# Antibody substitutions at the ClpS interface

The target is the ATP-dependent Clp protease adapter protein ClpS from Rhizobiaceae: MANDTTLKPTTKPKLERPKLYKVMLLNDDYTPREFVIMVLKAVFRMSEEAGYRVMMTAHKMGTSVVMVAAKDIAETKAQEAVDLAKAADFPLMFITEPEE

The starting antibody Fv, numbered sequentially along each chain, is: VH: QVQLQQSDAELVKPGASVKISCKASGYTYTSRYMHWAKQKPEQGLEWIGYIDFGNGETKYNEKFKGKATLTADKSSSTAYMQLNSLTSEDSAVYFCKRSILEHWGQGTTLTVSS VL: DIQMTQSPASLSVSVGETVTITCRASENVKFNVAWYQQKQGKSPQLLVYAALLLGDGVPSRFSGSGSGTQYSLKINSLQSEDFGSYYCQHLSNDHSTFGGGTRLEIK

Backbone model:
Amino acid sequence: MANDTTLKPTTKPKLERPKLYKVMLLNDDYTPREFVIMVLKAVFRMSEEAGYRVMMTAHKMGTSVVMVAAKDIAETKAQEAVDLAKAADFPLMFITEPEE
Amino acid sequence: QVQLQQSDAELVKPGASVKISCKASGYTYTSRYMHWAKQKPEQGLEWIGYIDFGNGETKYNEKFKGKATLTADKSSSTAYMQLNSLTSEDSAVYFCKRSILEHWGQGTTLTVSS
Amino acid sequence: DIQMTQSPASLSVSVGETVTITCRASENVKFNVAWYQQKQGKSPQLLVYAALLLGDGVPSRFSGSGSGTQYSLKINSLQSEDFGSYYCQHLSNDHSTFGGGTRLEIK
Repeated sequence: MANDTTLKPTTKPKLERPKLYKVMLLNDDYTPREFVIMVLKAVFRMSEEAGYRVMMTAHKMGTSVVMVAAKDIAETKAQEAVDLAKAADFPLMFITEPEE
Repeated sequence: QVQLQQSDAELVKPGASVKISCKASGYTYTSRYMHWAKQKPEQGLEWIGYIDFGNGETKYNEKFKGKATLTADKSSSTAYMQLNSLTSEDSAVYFCKRSILEHWGQGTTLTVSS
Repeated sequence: DIQMTQSPASLSVSVGETVTITCRASENVKFNVAWYQQKQGKSPQLLVYAALLLGDGVPSRFSGSGSGTQYSLKINSLQSEDFGSYYCQHLSNDHSTFGGGTRLEIK
């Protein structure tokens, strides 16, 4: 029988979970409600009902969490949303910050 | 009411320069951008460029670099477009526009004729 | 630069018909599309912005749709006041391009 169990070092790679980042919607008083909901649906794939809740939370609390993802995804989605708002000349803002 | 008031029609000779103005009034908050577009008779619209009132930064359609120069006076909320070395190809209506939800200016007709 | 290919170039239709005008972008423009109506001798008037949203005071017979590279303006139950020219526009922070336009004539 082959001694195929000559132990190769099983260096398990040190698995670090990717650090997660929140995308946060910031409240503003100027951007039309229907535009905010459109962005939440188109960029973040929310239902209309979820988008409304996120928008109302931002209105009441100043900010609202829109998604949690790996850094690259969170930053890319936040930038897509900000770019869409800038093209329409709205002050709507999304930011990222680490989850913890 | 938000309004964009453009300067009067111009009749000019080839080789001259002209400066078209666009004054914004009635805003309750200031958007930063003023865009300009060209429309020749019975033709479509061409984007010329924009100016940022906040910092004076400009972007131009490559076709209009060297032809058009955009400036702004923040204190009077007035944007300007200078067109140089005029030819008959510059005869058109020129429009200004701020944010996407706002009306366009009324247009300024430029006629270049010898 | 992004190009916007608008079709048809002209259209002759009767009052009450439904019309669809399309714009094809040379790359994904991510809903950054506006639609305008222009009457002869007048400034353009906004119909649709962000591809999907009606401008203020725009009749509900107008609607925008699309995503990615393909966008449409639809006019249900055409009225006599709807004749004129229609333009799509791609608008971003750095750049803008208009479609070639569609002239809508009412029979």

None of these antibodies has been made or assayed, so every structure and binding effect is a computed prediction.

## The light-chain loops and CDR-H1

The first candidate changes light-chain phenylalanine 31 to asparagine in CDR-L1 and leucine 53 to phenylalanine in CDR-L2. It ranks worse than the starting design. Originally, Phe31 rests on the target's Ala42 and Leu84, and Leu53 on its Glu34, Phe35 and Met38. The variant has no reliable pose, but a small polar amide is plausibly a poor replacement for a ring on a greasy surface.

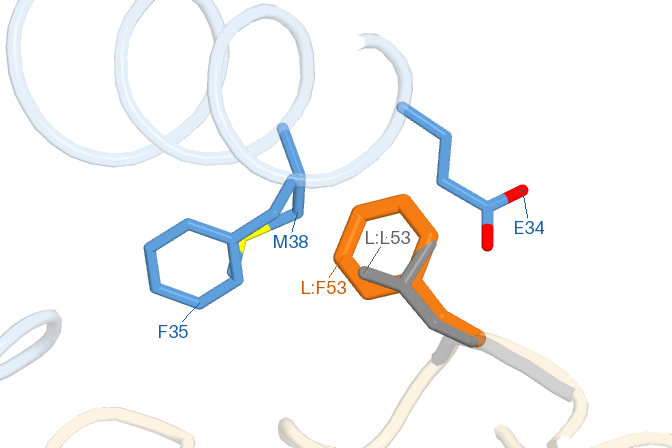
Light-chain leucine 53 to phenylalanine, overlaid on the earlier pose, with the old side chain gray, the new one orange and the target's Glu34, Phe35 and Met38 blue. The close-ups each come from a single predicted structure, whose polar contacts are dashed; some don't hold up in repeat predictions, and the text doesn't count them.

Next, light-chain alanine 50 to leucine and leucine 54 to arginine, both in CDR-L2, lower predicted affinity. In the incumbent, still the starting design, Ala50 sits against the target's Phe35 and Leu54 only grazes its Glu34. Arginine could in principle pair with that glutamate, but the variant's placement is too uncertain to tell.

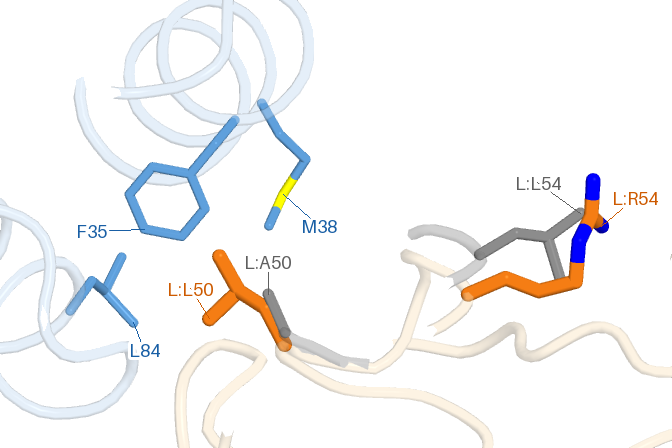
Light-chain alanine 50 to leucine and leucine 54 to arginine, near the target's Phe35, Met38 and Leu84.

With heavy-chain serine 31 to glycine in CDR-H1 and light-chain asparagine 93 to lysine in CDR-L3, the design ranks worse. Ser31 hydrogen-bonds to the target's Asp89, and Asn93 lies against its Lys86. No dependable pose emerges, though losing a hydroxyl and putting lysine beside lysine could each be costly.

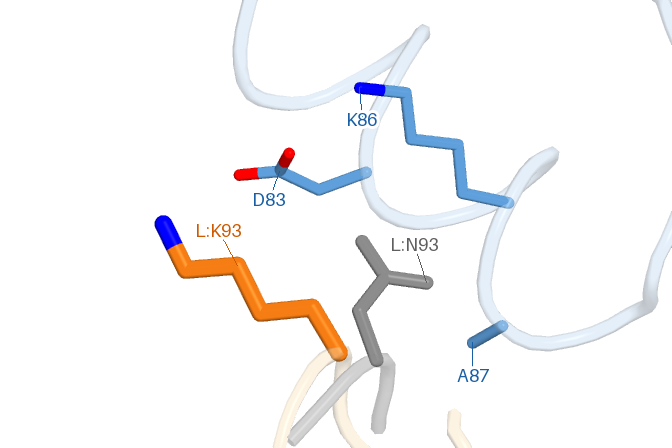
Light-chain asparagine 93 to lysine, overlaid on the earlier pose by the target's Asp83, Lys86 and Ala87.

Changing light-chain tyrosine 49 to phenylalanine, in the framework, together with neighboring alanine 50 to phenylalanine decreases predicted affinity. Tyr49 contacts the target's Phe35 and Phe90, while Ala50 shares Phe35. The new arrangement is unresolved. Both larger residues tried at light-chain position 50 belong to losing pairs, which hints at limited room without isolating the cause.

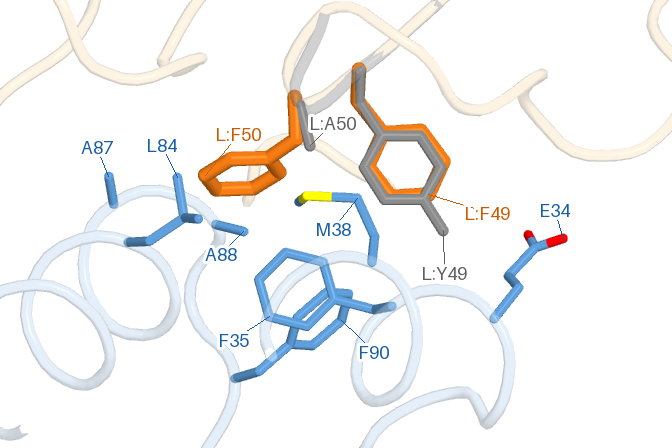
Light-chain tyrosine 49 and alanine 50, each to phenylalanine, overlaid on the earlier pose near the target's Phe35, Met38 and Phe90.

## CDR-H3, CDR-L2 and CDR-L3

On its own, heavy-chain serine 99 to glutamate in CDR-H3 ranks worse. The serine lies against the target's Asp89. The model cannot place the variant with confidence, but repulsion between neighboring carboxylates is a reasonable explanation.

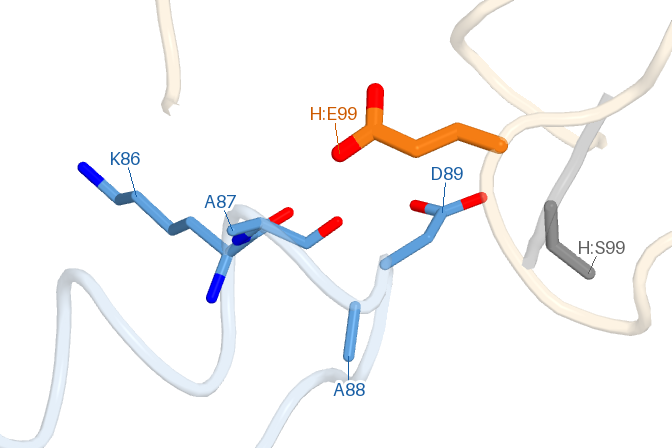
Heavy-chain serine 99 to glutamate, overlaid on the earlier pose by the target's Ala88 and Asp89.

Light-chain leucine 53 to phenylalanine now appears alone, and predicted affinity falls. Leucine fits against the target's Glu34, Phe35 and Met38, whereas the variant finds no convincing pose. Both side chains are hydrophobic, so the ring's size or flat shape is the likelier problem.

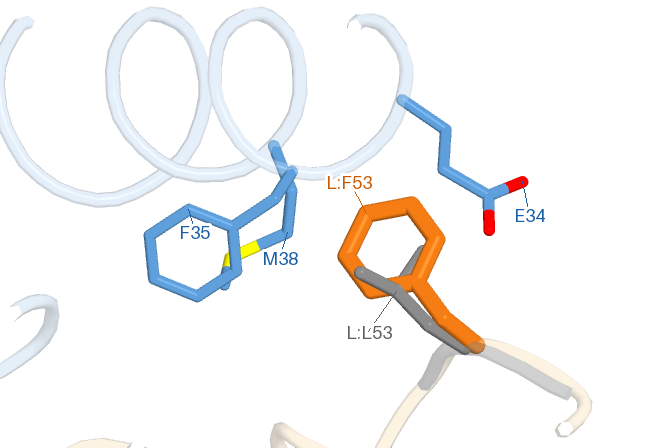
Light-chain leucine 53 to phenylalanine, overlaid on the earlier pose beside the target's Glu34, Phe35 and Met38.

In CDR-L3, light-chain leucine 91 to phenylalanine ranks better and becomes the incumbent. Leucine hardly reaches the target's Ala87, while phenylalanine packs against it, apparently filling spare room over a small methyl group. Across the interface, the backbones of heavy-chain Arg32 and Tyr33 gain hydrogen bonds to the target's Asp89, although heavy-chain Ser99 loses its packing there.

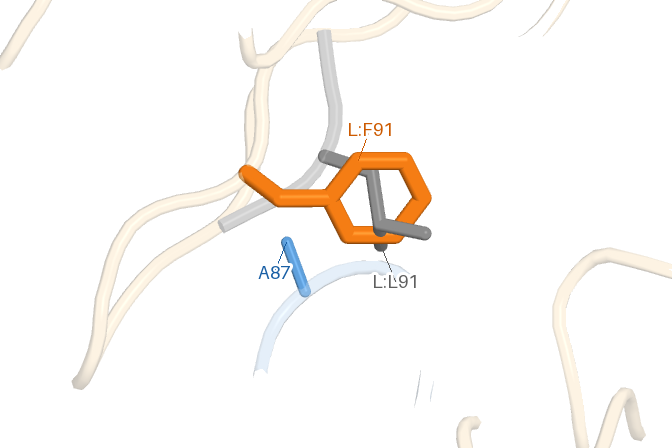
Light-chain leucine 91 to phenylalanine, beside the target's Ala87.

## CDR-L1 and the heavy-chain loops

The next candidate combines heavy-chain tyrosine 29 to leucine in CDR-H1, heavy-chain isoleucine 100 to alanine in CDR-H3 and light-chain phenylalanine 31 to tryptophan. Predicted affinity increases, and all three are kept. The larger indole retains the target's Met38 and Ala42, which Phe31 covers in the incumbent, and adds Leu84.

The heavy-chain substitutions both give up contact: Leu29 only brushes the target's Tyr30, where tyrosine packed, and Ala100 trades packing on its Ala88 for a light touch on Ala87. Meanwhile, heavy-chain Thr30 settles on the target's Tyr30 and Pro91, and heavy-chain Ser99 returns to its Asp89. The smaller residues may let the loops seat differently, but the credit cannot be divided.

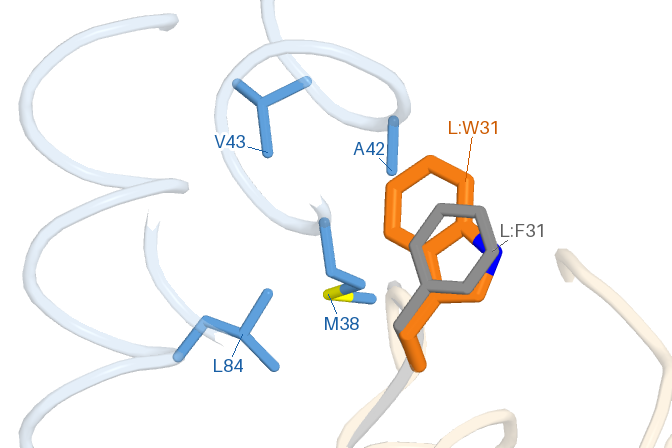
Light-chain phenylalanine 31 to tryptophan, with the target's Met38, Ala42, Val43 and Leu84.

Heavy-chain glutamate 102 to arginine in CDR-H3, paired with light-chain serine 92 to phenylalanine in CDR-L3, ranks far better, and both carry forward. Neither old residue makes a lasting target contact. Arg102 hydrogen-bonds to the backbone of the target's Ala88 and lies against its Phe90, while Phe92 merely skims its Asp83. Arginine can donate to a backbone carbonyl and cover a ring with its long side chain. That makes it the likelier contributor, though it is never tried alone.

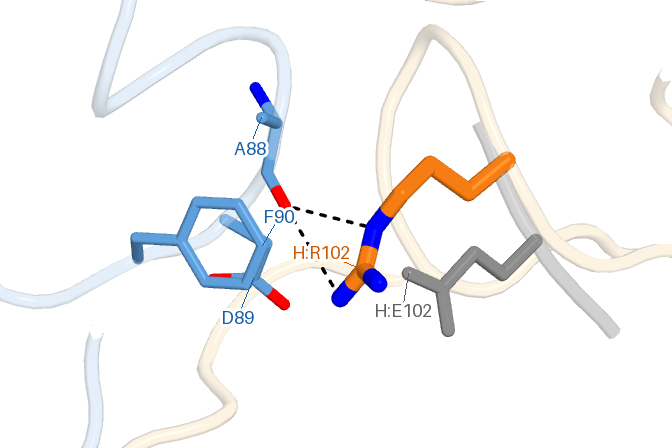
Heavy-chain glutamate 102 to arginine, with the target's Ala88, Asp89 and Phe90.

Predicted affinity drops sharply with heavy-chain threonine 30 to phenylalanine in CDR-H1 and light-chain tryptophan 31 to valine. Phe30 keeps threonine's partners, the target's Tyr30 and Pro91. Valine, however, reaches only Leu84 of the target patch that tryptophan now spans, leaving Met38, Ala42 and Val43. Heavy-chain Arg102 also loses its contacts, and light-chain Leu52 leaves the target's Met38. Reduced hydrophobic coverage probably contributes.

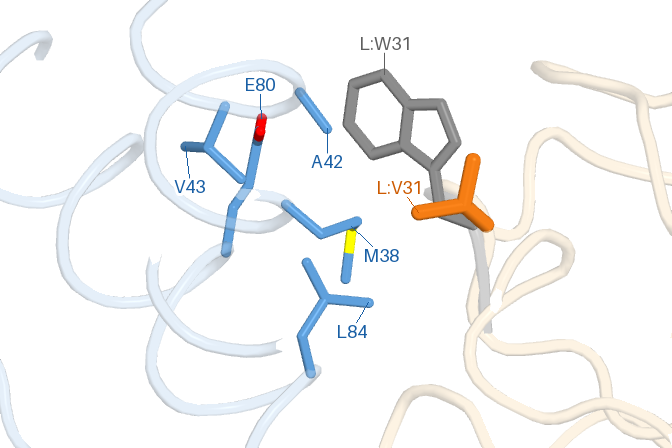
Light-chain tryptophan 31 to valine, facing the target's Met38, Ala42, Val43 and Leu84.

## Around the target's Phe35 and Asp89

A candidate carrying heavy-chain serine 31 to threonine, light-chain leucine 53 to phenylalanine and light-chain phenylalanine 92 to tyrosine ranks far worse. Thr31 lacks serine's hydrogen bond to the target's Asp89, and Tyr92 gives up a faint contact with its Asp83. Phe53 adds the target's Glu34 to leucine's current partners, Phe35 and Met38.

In the heavy chain, Thr30 leaves the target's Pro91, Tyr33 stops packing on its Asp89, and Arg102 loses the bond to its Ala88. Extra local contact can evidently accompany a poorer overall fit.

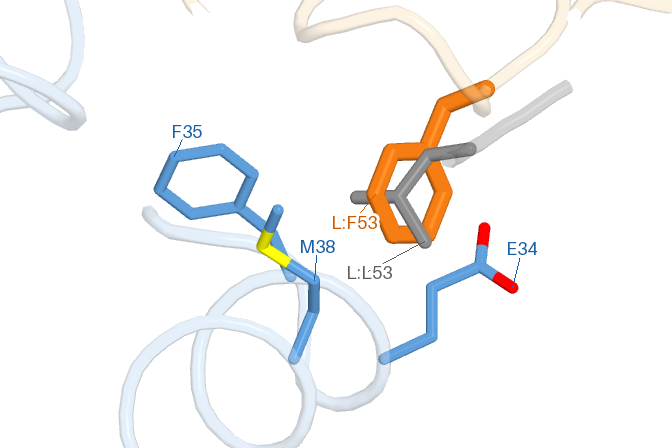
Light-chain leucine 53 to phenylalanine, against the target's Glu34, Phe35 and Met38.

Three reversions follow: heavy-chain alanine 100 to isoleucine, light-chain tryptophan 31 to phenylalanine and light-chain phenylalanine 92 to serine. Predicted affinity decreases greatly. In the incumbent, Ala100 forms a backbone-to-backbone hydrogen bond with the target's Ala87, Trp31 covers the Met38 and Leu84 patch, and Phe92 grazes Asp83. The variant has no trustworthy pose. Heavy-chain Arg102 is still present, so its benefit may depend on one or more of these residues.

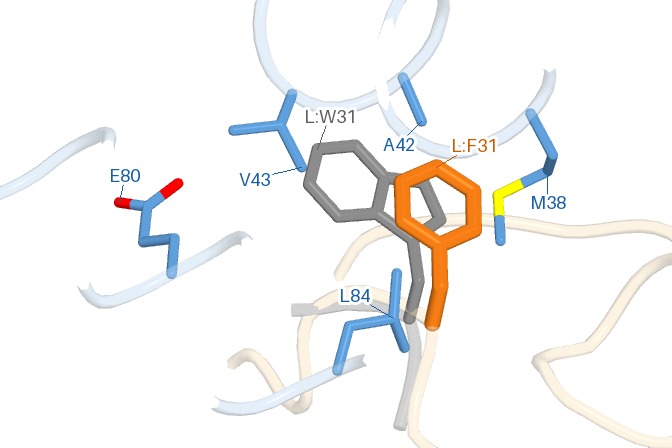
Light-chain tryptophan 31 to phenylalanine, near the target's Met38, Ala42, Val43 and Leu84.

Combining heavy-chain arginine 32 to isoleucine in CDR-H1, heavy-chain tyrosine 50 to phenylalanine in CDR-H2 and light-chain tyrosine 49 to histidine gives a much worse ranking. Position 32 loses its backbone hydrogen bond to the target's Asp89, and Phe50 lacks the hydroxyl to bond with its Lys86. Where Tyr49 packs on the target's Phe35 and Ala88, the smaller, more polar histidine makes only glancing contact.

Light-chain Trp31 also leaves the target's Met38. A new salt bridge from heavy-chain Arg98 to the target's Asp89, and packing of light-chain Leu53 on its Glu34, do not compensate.

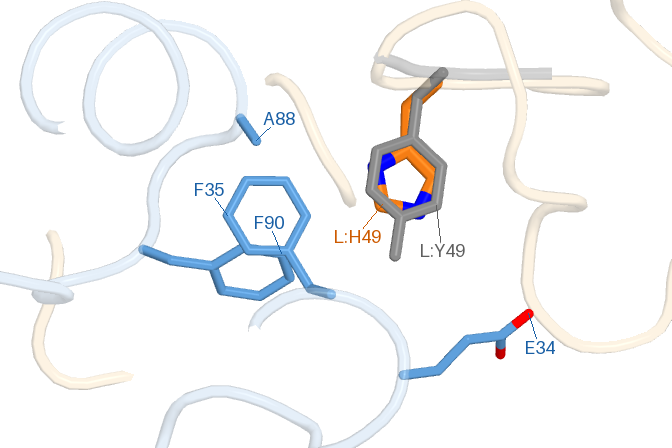
Light-chain tyrosine 49 to histidine, among the target's Glu34, Phe35, Ala88 and Phe90.

## Around the target's Ala87 and Glu34

Light-chain leucine 53 to isoleucine with light-chain phenylalanine 91 to methionine leaves predicted affinity about unchanged, so the incumbent stays. Ile53 keeps the target's Phe35 and Met38 and adds Glu34, while Met91 loosens the ring's packing on Ala87. Heavy-chain Leu101 also stops packing on the target's Ala87, and heavy-chain Arg102 loses its Ala88 and Phe90 contacts. The contacts do not explain why these losses cost so little.

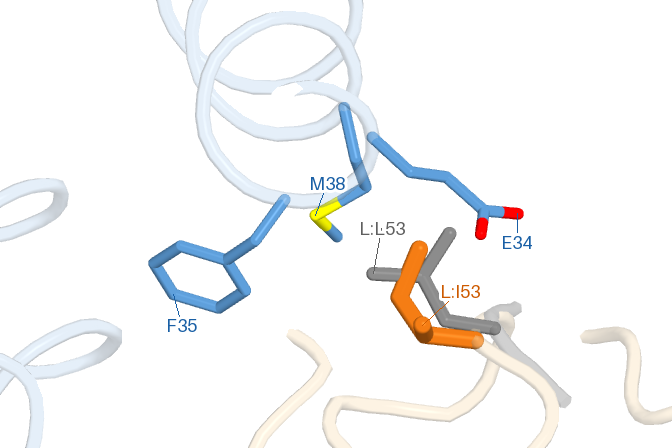
Light-chain leucine 53 to isoleucine, beside the target's Glu34, Phe35 and Met38.

With heavy-chain glycine 54 to arginine in CDR-H2 and leucine 101 to tryptophan in CDR-H3, the candidate ranks better and takes over as incumbent. Position 54 has no steady target contact either way. Leu101 packs on the target's Ala87 and shares a backbone hydrogen bond with it, whereas Trp101 drops that bond and spreads across Ala87 and Ala88.

Heavy-chain Arg102 gains a bond to the backbone of the target's Asp89, while heavy-chain Ser31 loses its bond to that residue and light-chain Ala50 leaves the target's Phe35. A broad ring over the alanines plausibly helps, though an indirect effect of Arg54 remains possible.

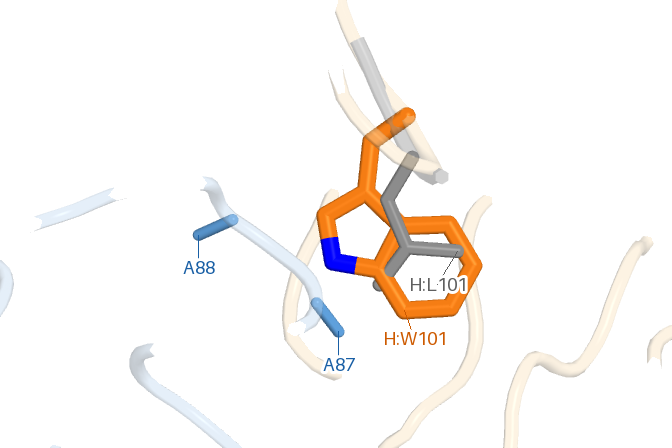
Heavy-chain leucine 101 to tryptophan, over the target's Ala87 and Ala88.

Heavy-chain serine 31 to lysine together with light-chain leucine 53 to lysine brings a large decrease in predicted affinity. Lys31, like serine, only brushes the target's Asp89, and also grazes Phe90. Lys53 forms a salt bridge with the target's Glu34 but abandons Phe35 and Met38, and heavy-chain Arg102 loses its bond to the target's Asp89 backbone. An ion pair seems a poor exchange for that hydrophobic packing.

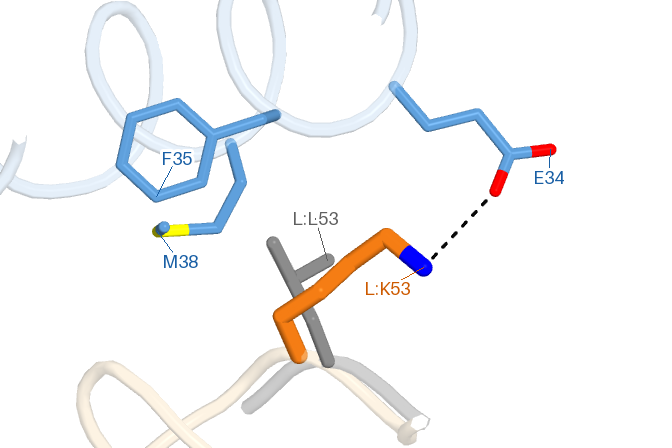
Light-chain leucine 53 to lysine, with the target's Glu34, Phe35 and Met38.

## What ClpS wants from a binder

The best design ranks far better than the start and has a confidently predicted interface. It carries heavy-chain Leu29, Arg54, Ala100, Trp101 and Arg102, plus light-chain Trp31, Phe91 and Phe92.

Its sequence is: VH: QVQLQQSDAELVKPGASVKISCKASGYTLTSRYMHWAKQKPEQGLEWIGYIDFRNGETKYNEKFKGKATLTADKSSSTAYMQLNSLTSEDSAVYFCKRSAWRHWGQGTTLTVSS VL: DIQMTQSPASLSVSVGETVTITCRASENVKWNVAWYQQKQGKSPQLLVYAALLLGDGVPSRFSGSGSGTQYSLKINSLQSEDFGSYYCQHFFNDHSTFGGGTRLEIK

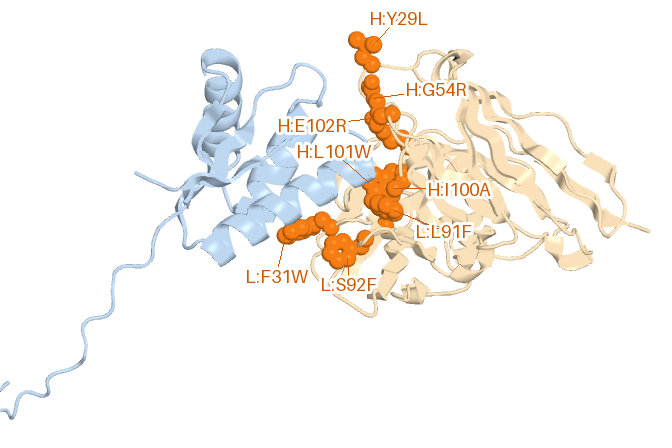
The final complex, with the target pale blue, the antibody pale orange and side chains that differ from the start as orange spheres.

The predictions favor hydrophobic cover on the target's helices. Light-chain position 31 suits a large aromatic over the target's Ala42, Val43 and Leu84. Light-chain position 53 suits a branched aliphatic residue against the target's Phe35 and Met38, supported by light-chain Tyr49, a small Ala50 and Leu52. Rings at light-chain 91 and heavy-chain 101 cover the target's Ala87, with the latter extending to Ala88.

Around the target's Asp89, they favor backbone hydrogen bonding. Heavy-chain Arg32 and Tyr33 bond to it through their backbones, a small heavy-chain Ala100 meets the backbone of the target's Ala87, and heavy-chain Arg102 engages the target's Ala88 and Asp89 backbone while lying on Phe90. Nearby, heavy-chain Thr30 rests on the target's Tyr30 and Pro91. Heavy-chain Tyr50 and light-chain Asp94 hold the target's Lys86, and light-chain Lys30 pairs with its Glu80.

The clearest things to avoid, each predicted in isolation, are glutamate at heavy-chain 99 and phenylalanine at light-chain 53. Combined substitutions also argue against shrinking light-chain 31, enlarging light-chain 50, or trading hydrophobic packing for a salt bridge.